# A minibinder against a TIR domain protein from Sporocytophaga

The surface covered by the binder was a mostly helical patch on the CD-NTase-associated protein 12/Pycsar effector protein TIR domain-containing protein from Sporocytophaga. Isoleucine, leucine and methionine side chains lay there among several lysines and a glutamate. The binder, a minibinder of 73 residues, met this patch with its first and third helices and a loop. Every structure and every statement about binding here comes from computation, and none was measured.

Target sequence: MNTLIFFSISSGENFQYENTLLSSLKEQLTITTFFDFDNHSEGILFGYFSRILEENKKEDQNTMVIIEASESTTKGVIPFCETLLKSKDYVKAILIGEHAIVEKMLASLKSFNKVKNPDAQDLIALIQSSISNESASR

Starting binder sequence: MTQEERVDEIIDIVIIKAYRAYDAENNSLSEASFESVRNEVYDLVKGDDELEEAASRAFDEVRSDLGLALAAA

This is the structural model for those sequences.
């Protein structure tokens, strides 16, 4: 696994998020590719997201997807989840927070975890555990 | 493909098609669009009672989750 995608769900376009969590992930994980976007991103970024998943599937590589839900808004969420489900055998997902649509649509992923208010070390430990334990399912 | 894998695939197909239609209708889903999606999936599973039942249950769940009225005659 060499890719981590970070998707933010919020009701506004404000990127006031300090990204200290994402910065810690980049610093401490040995993953070579990071891509972050949000539910308000333009279609070209959703296109990059889809291409990353397709390339990793083609290379028989898993993709780690972190979903941070600070709001219950649905904008951009259904296209995001649909894209994940199309590659579901190659996706490991972690939902930070609560989001009814995400939880319903992604329930069938083989690796889908929910966490509430993790600090960076908790999240890193969960990601590393997922990387080391489930690669053999394919 | 095992029957269990076929059931899981049908459930995913129901979810994807229904939520795609819901999104296309601006977070609503008309009875006509719901029935169109339902008929499309039932054609895929026609002749397999277990898959038909799985699809039927998945559509009932979707209708409940999206807050759609149950179809009356």
């Amino acid at each position: 696994m060499n890719t981590l995608i970070f998707f933010s769900i919020s009701s506004g376009e404000n990127f006031q998020y300090e990204n200290t969590l994402l910065s810690s992930l980049k610093e401490q994980l040995t993953i070579t590719t990071f891509f972050d976007f949000d539910n308000h991103s333009e279609g070209i970024l959703f296109g990059y997201f889809s291409r990353i998943l397709e390339e990793n599937k083609k290379e028989d590589q898993n993709t780690m997807v972190i979903i941070e839900a600070s709001e219950s808004t649905t904008k951009g969420v259904i296209p995001f989840c649909e894209t994940l489900l199309k590659s579901k055998d190659y996706v490991k997902a972690i939902l930070i927070g609560e989001h009814a649509i995400v939880e319903k649509m992604l329930a069938s992923l083989k690796s889908f975890n929910k966490v509430k208010n993790p600090d960076a070390q908790d999240l890193i430990a969960l990601i590393q555990s997922s990387i080391s334990n489930e690669s053999a399912s394919r | 493909m095992t029957q269990e894998e076929r059931v899981d695939e049908i459930i995913d197909i129901v979810i994807i098609k229904a939520y795609r239609a819901y999104d296309a209708e601006n977070n609503s889903l008309s009875e006509a669009s719901f029935e169109s999606v339902r008929n499309e999936v039932y054609d895929l599973v026609k002749g397999d009672d277990e898959l038909e039942e799985a699809a039927s249950r998945a559509f009932d769940e979707v209708r409940s989750d999206l807050g759609l009225a149950l179809a009356a005659a």

In the starting model, binder I15, I16, Y19 and Y22 on helix 1 rested against the target's nonpolar I78, L85, I101 and M105, while binder D23 touched target I78 and P79. Salt bridges joined binder D12 to target K88, binder R20 to target E82, and binder D65, on helix 3, to target K104. Binder D12 also made a hydrogen bond to target S108, as did binder N27 to target T74.

Each mutant was made from the running best, initially the starting design, and compared with it. All substitutions were in the binder.

## Helix 1 and its neighbour, helix 3

The first mutant carried E9→D, and predicted affinity was essentially unchanged. Neither the glutamate nor the shorter aspartate held a steady contact with the target, and the substitution preserved the negative charge. The starting design remained the running best.

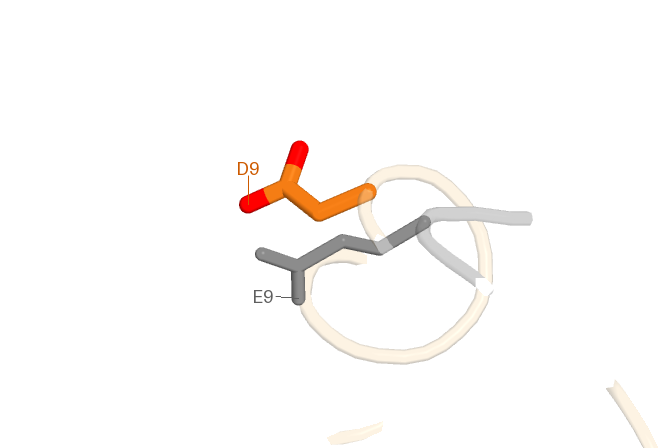
E9→D, with no target residue near enough to draw; close-ups show the old side chain in gray, the new one in orange and target residues in blue. Here and below, any dashes link polar atoms that lie close in one sampled model; the description keeps to bonds found in a majority of the models.

With Y22→F and G67→E together, the binder was predicted to bind worse. Y22 had leaned on target I78, whereas G67 on helix 3 had no lasting contact. The model could not place this mutant with confidence, so there were no new contacts to read. Either the loss of the tyrosine hydroxyl or the new charge on helix 3 could have been responsible, and neither substitution was kept.

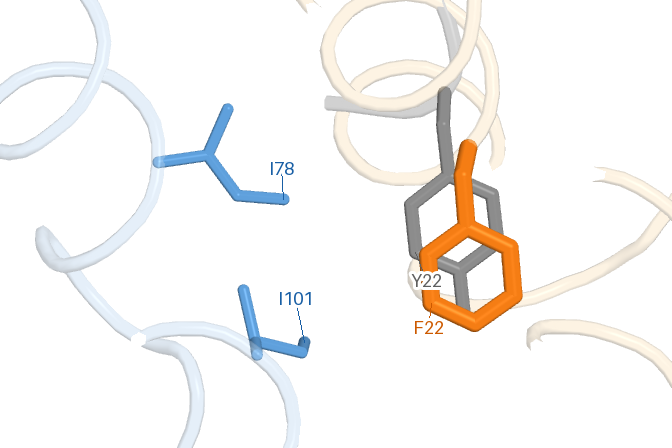
Y22→F, shown with target I78 and I101.

Predicted affinity fell with D65→N. The aspartate had lain against target K104 and formed a salt bridge with it. Asparagine is nearly the same size but neutral, which suggests that the charge mattered, although the mutant gave no reliable pose in which to check this. D65 stayed.

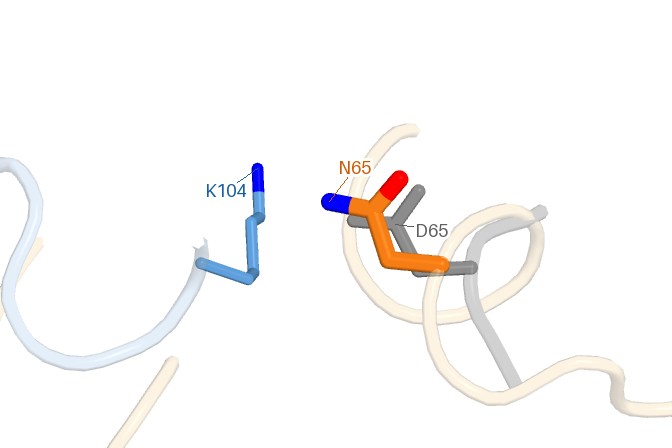
D65→N beside target K104, with the mutant laid onto the earlier design's pose.

The modelled interaction got weaker with I16→T. The isoleucine had been in contact with target E82 and L85, and the mutant's placement was uncertain. Threonine keeps the branched shape but is smaller and carries a hydroxyl, so it probably made a poorer partner for the leucine. The substitution was dropped.

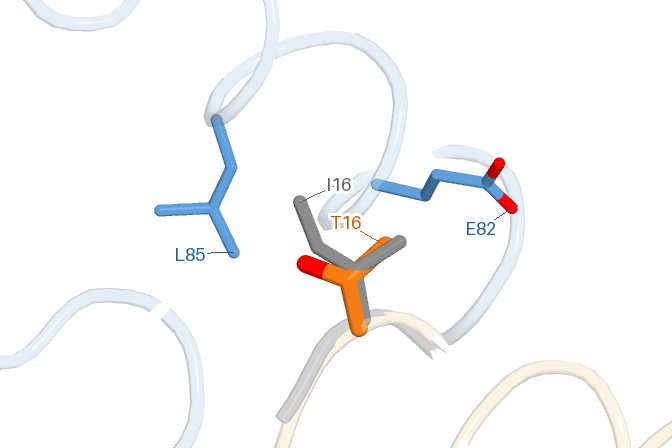
I16→T with target E82 and L85, the mutant superposed on the earlier design's pose.

A mutant combining V7→K and A69→L was predicted to bind far better. Position 7 stayed out of steady contact as either valine or lysine. On helix 3, A69 had also made no steady contact, but the longer leucine reached target I101. Burying nonpolar surface there is a plausible explanation, though the substitutions were not tested separately and K7 may have contributed indirectly. Both were carried into the new running best.

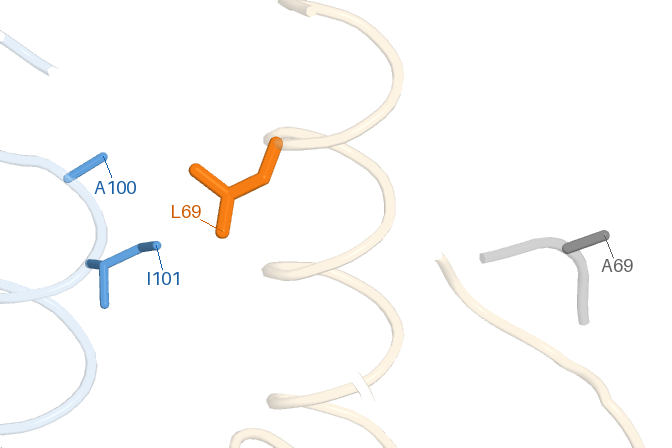
A69→L near target A100 and I101, with the old binder laid onto the new pose.

## Around target K104 and M105

Adding D65→N and L68→E to this design made it less likely to bind, by the model. N65 still lay against target K104 but no longer formed a salt bridge. E68 made one with that lysine, where L68 had had no steady contact. Binder L69 also gained contact with target A100 and K104, and binder D12 lost its hydrogen bond to target S108. Moving the negative charge about one helical turn along was thus unfavourable overall, and the pair was discarded.

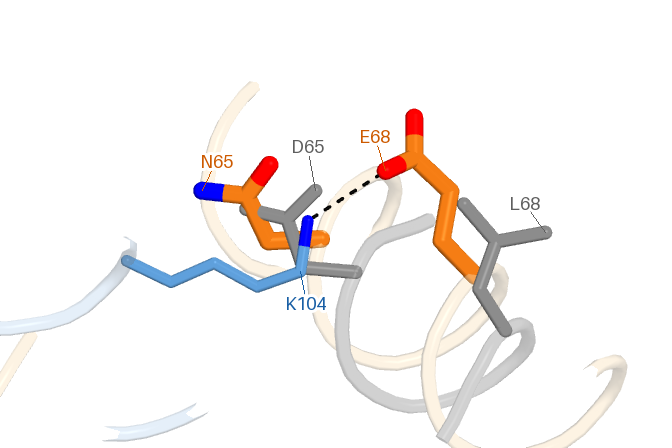
D65→N and L68→E, shown with target K104.

For I15→T, predicted affinity decreased. Both the isoleucine and the threonine touched target M105, so the contact itself survived. The likely difference was its quality, since a small polar side chain offers a methionine less nonpolar surface. I15 was retained.

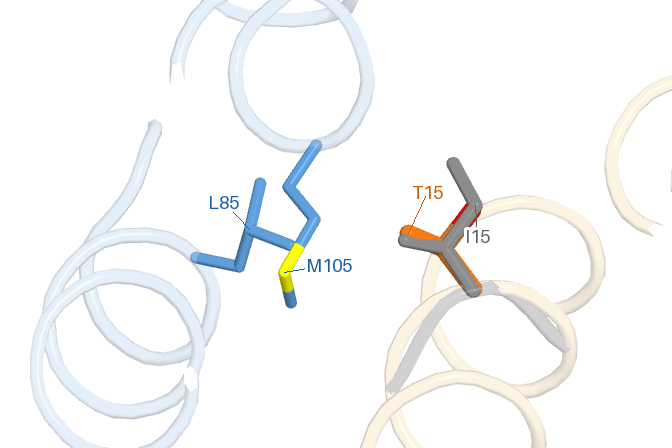
I15→T, shown with target L85 and M105.

L68→E on its own raised predicted affinity. In place of a leucine with no steady partner, the glutamate formed a salt bridge to target K104, this time with D65 still present. Binder I15 gained contact with target L85, and binder L69 with target A100 and K104, while the hydrogen bond from binder D12 to target S108 disappeared.

This mutant became the running best. It differed from the earlier D65→N and L68→E mutant only at position 65, which traces that earlier decline to the asparagine. The lysine apparently favoured E68 as an addition to D65, and not as a replacement for it.

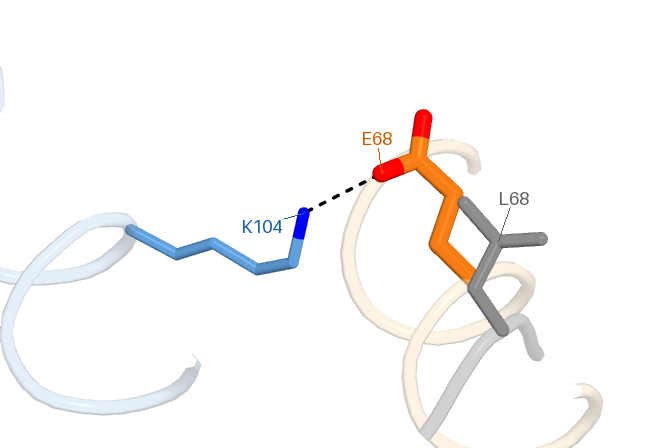
L68→E, shown with target K104.

## Charged and aromatic positions along the interface

The pair D12→H and E68→R was predicted to bind far worse. D12 had formed a salt bridge with target K88, and E68 with target K104; the mutant had no dependable pose. Histidine is mostly neutral and arginine is positive, so both lysines lost an acidic partner, and K104 may have been repelled as well. The share of each substitution could not be separated, and both were set aside.

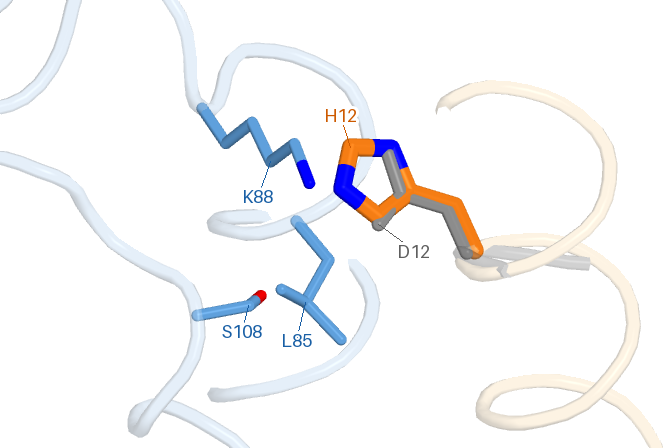
D12→H with target L85, K88 and S108, the mutant laid onto the earlier design's pose.

Y22→I made the modelled interaction much weaker. The tyrosine ring had rested on target I78, and with isoleucine the model found no convincing arrangement. A shorter, branched side chain may have been unable to cover the same surface. The earlier mutant containing phenylalanine had also lost ground, though with a second substitution present, so nothing showed that a ring alone was enough. Y22 was kept.

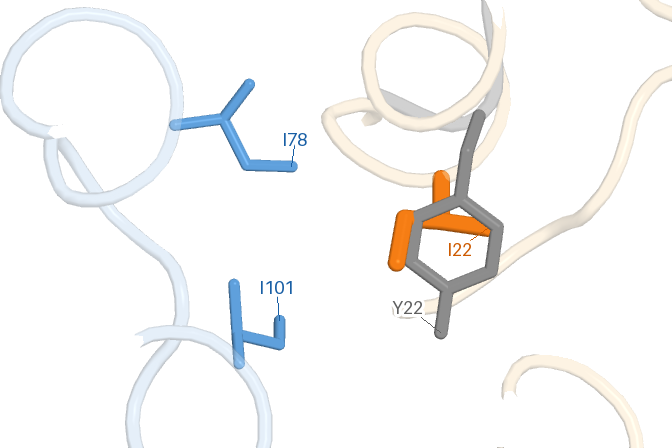
Y22→I, shown with target I78 and I101.

E9→D, now made in the design carrying K7, E68 and L69, left predicted affinity about where it was. As before, neither acid had a steady partner on the target. The running best kept its glutamate.

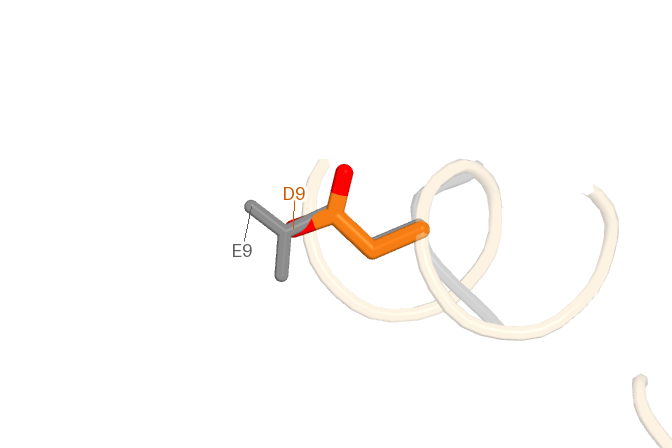
E9→D, with no target residue close enough to be drawn.

With D12→I, predicted affinity increased. The aspartate had touched target K88 and formed a salt bridge with it. Isoleucine gave up that bridge but stayed against the lysine and also reached target L85, extending the nonpolar face of helix 1. Meanwhile binder E9 picked up a salt bridge to K88.

A lysine offers a hydrocarbon stem as well as a charged tip, and a reasonable reading is that I12 covered the stem while E9 took over the tip. This mutant became the running best. The two E9→D tests had been made before that bridge appeared, so they did not show whether aspartate could sustain it.

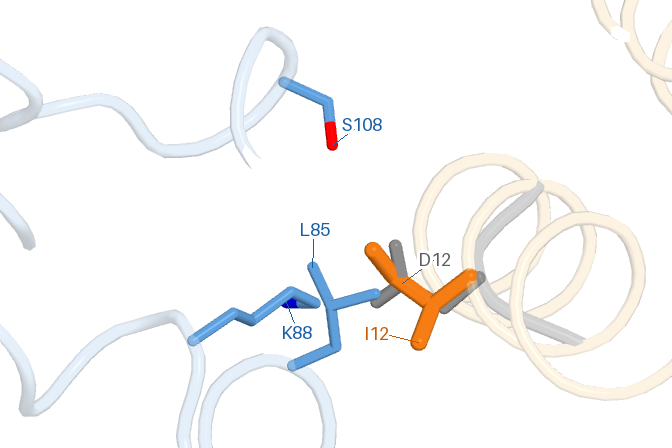
D12→I, shown with target L85, K88 and S108.

Predicted affinity fell sharply with E68→K. The glutamate's salt bridge to target K104 gave way to only a glancing contact from the new lysine, and the bridge between binder E9 and target K88 was lost too. Repulsion between like charges is the natural inference, and it also fits the earlier mutant containing R68. E68 stayed in place.

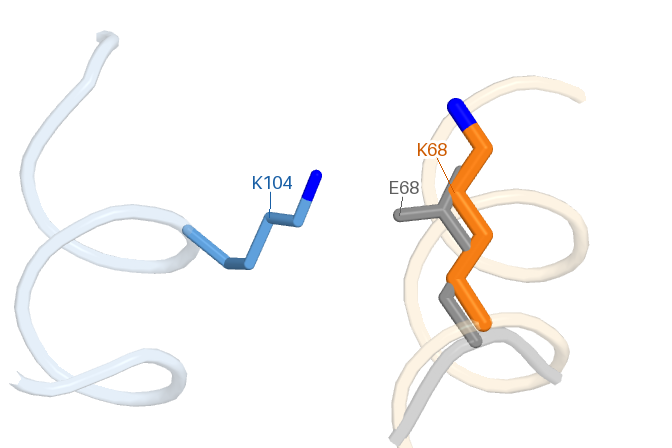
E68→K, shown with target K104.

In the running best with I12 and E68, D65→N was predicted to bind far worse. It removed the charge that had paired with target K104, and the binder could no longer be positioned with confidence. Once again, E68 seemed unable to make up for the missing aspartate, and the substitution was not adopted.

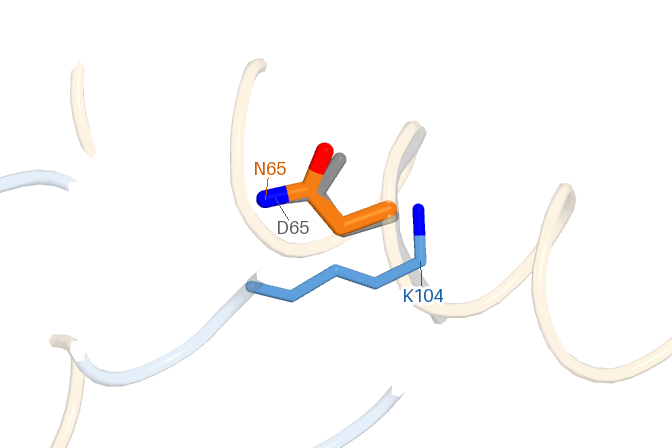
D65→N and target K104, with the mutant overlaid on the earlier design's pose.

By the model, the Y19→Q mutant was much less likely to bind. The tyrosine had spanned target I78 and M105, in the nonpolar part of the site, and no trustworthy pose emerged without it. Glutamine is flexible and polar, and presumably could not replace a broad ring between those side chains. Y19 remained.

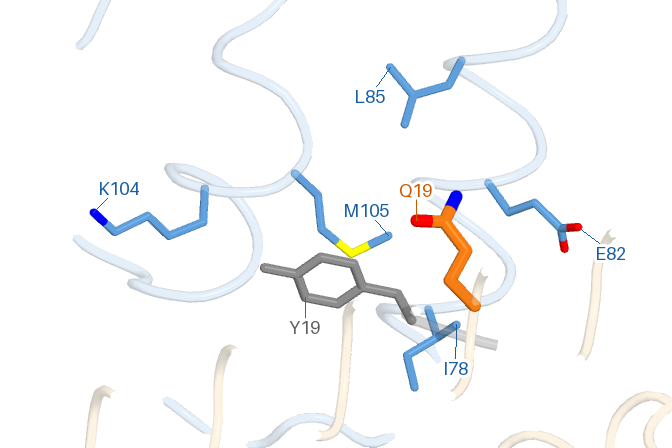
Y19→Q with target I78, E82, L85, K104 and M105.

Combining I11→V with D65→N brought a large decrease in predicted affinity. I11 had no steady contact with the target, D65 had its salt bridge to target K104, and the mutant's pose was unresolved. Since D65→N alone had already caused a large fall in the same design, this result said little about the valine. Neither substitution went forward.

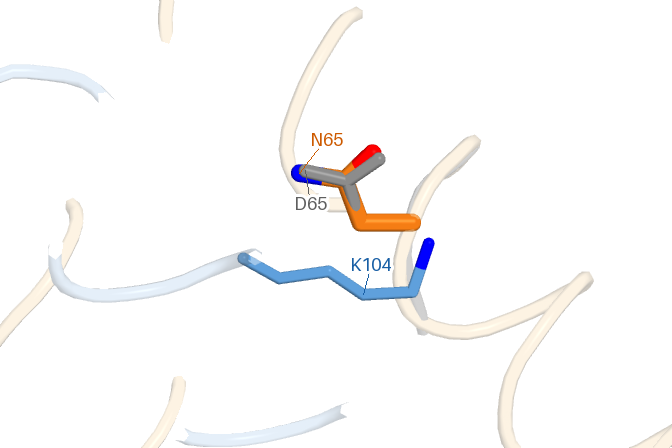
D65→N near target K104, the mutant placed on the earlier design's pose.

## The end of helix 1 and the adjoining loop

N26→G made no appreciable difference to the modelled interaction. This loop position had no steady contact with the target before or after, unlike its neighbour N27. Removing the side chain appeared to be tolerated, but the running best stayed as it was.

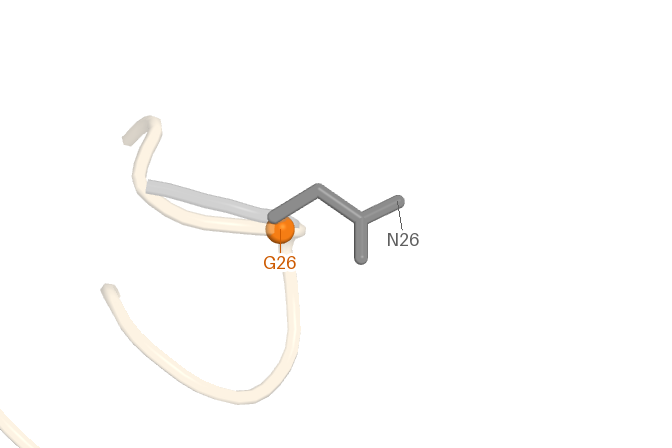
N26→G, with no target residue within range of the drawing.

The D23→E mutant was predicted to bind far worse. The aspartate had sat against target I78, whereas the glutamate held no steady contact, and the binder shifted on the target. Binder I15 now met target K104, binder I16 met target M105, and binder Y19 met target T74. The E9 salt bridge and the I12 contact with target K88 were lost, along with the contact of binder I15 with target L85. The charge was unchanged, so the extra length may have disturbed the seating of helix 1. The substitution was rejected.

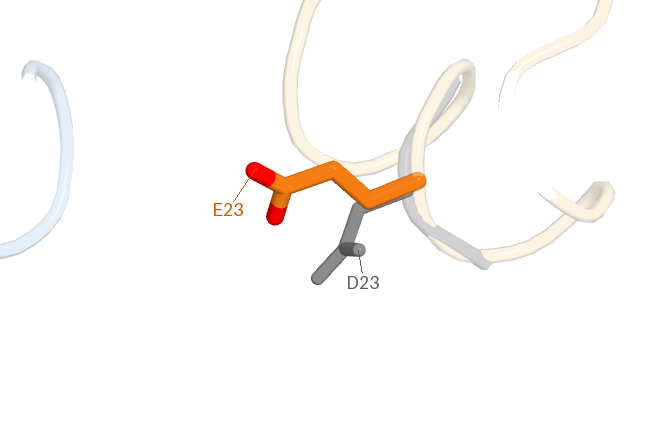
D23→E, with the old binder laid onto the new pose and no target residue near enough to draw.

With D23→V, predicted affinity dropped steeply. Valine kept the contact with target I78 and added one with target T74. Farther along the helix, however, binder I15 and I16 both lost target L85, and binder E9 lost its bridge to target K88. A local gain thus came with losses in the middle of the interface. Together with the glutamate result, this suggests that aspartate's particular size and shape suited the position, although the contacts did not reveal why. D23 was retained.

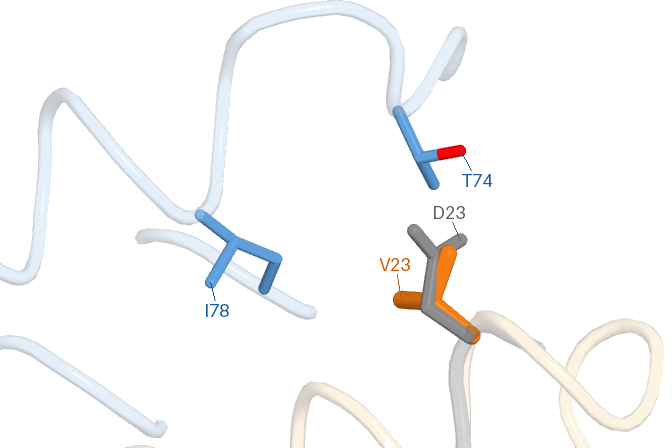
D23→V with target T74 and I78, the old binder superposed on the new pose.

## What the target wants from a binder

The best design overall carried V7→K, D12→I, L68→E and A69→L. It was predicted to bind far better than the starting design, and its interface was modelled with confidence.

Final binder sequence: MTQEERKDEIIIIVIIKAYRAYDAENNSLSEASFESVRNEVYDLVKGDDELEEAASRAFDEVRSDLGELLAAA

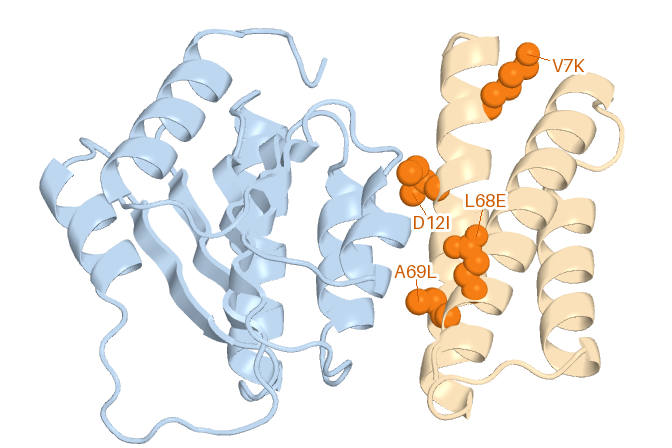
The whole final complex, with the target in pale blue, the binder in pale orange and side chains that differ from the start as orange spheres.

The predictions favoured a continuous nonpolar face on binder helix 1. Isoleucines at 12, 15 and 16 gathered around target L85, with I15 also reaching target M105. Binder Y19 covered target I78 and M105, and binder Y22 adjoined I78. On helix 3, L69 lay against target A100, I101 and K104, although its predicted benefit was seen only together with K7.

Around that face, the predictions favoured acids opposite the target's lysines. Target K104 was best served by binder D65 and E68 together, while target K88 paired with binder E9 once position 12 was isoleucine. Binder R20 kept its salt bridge to target E82 despite the nearby like charge of target K86, and binder N27 kept its hydrogen bond to target T74, but neither position was varied.

The changes to avoid, according to the model, were a neutral amide at binder position 65, a positive charge at 68, threonine at 15 or 16, and glutamine or isoleucine in place of Y19 or Y22 respectively. At position 23, aspartate was favoured over both a longer acid and a branched nonpolar side chain, each of which loosened the modelled hold of helix 1 on target L85 and K88.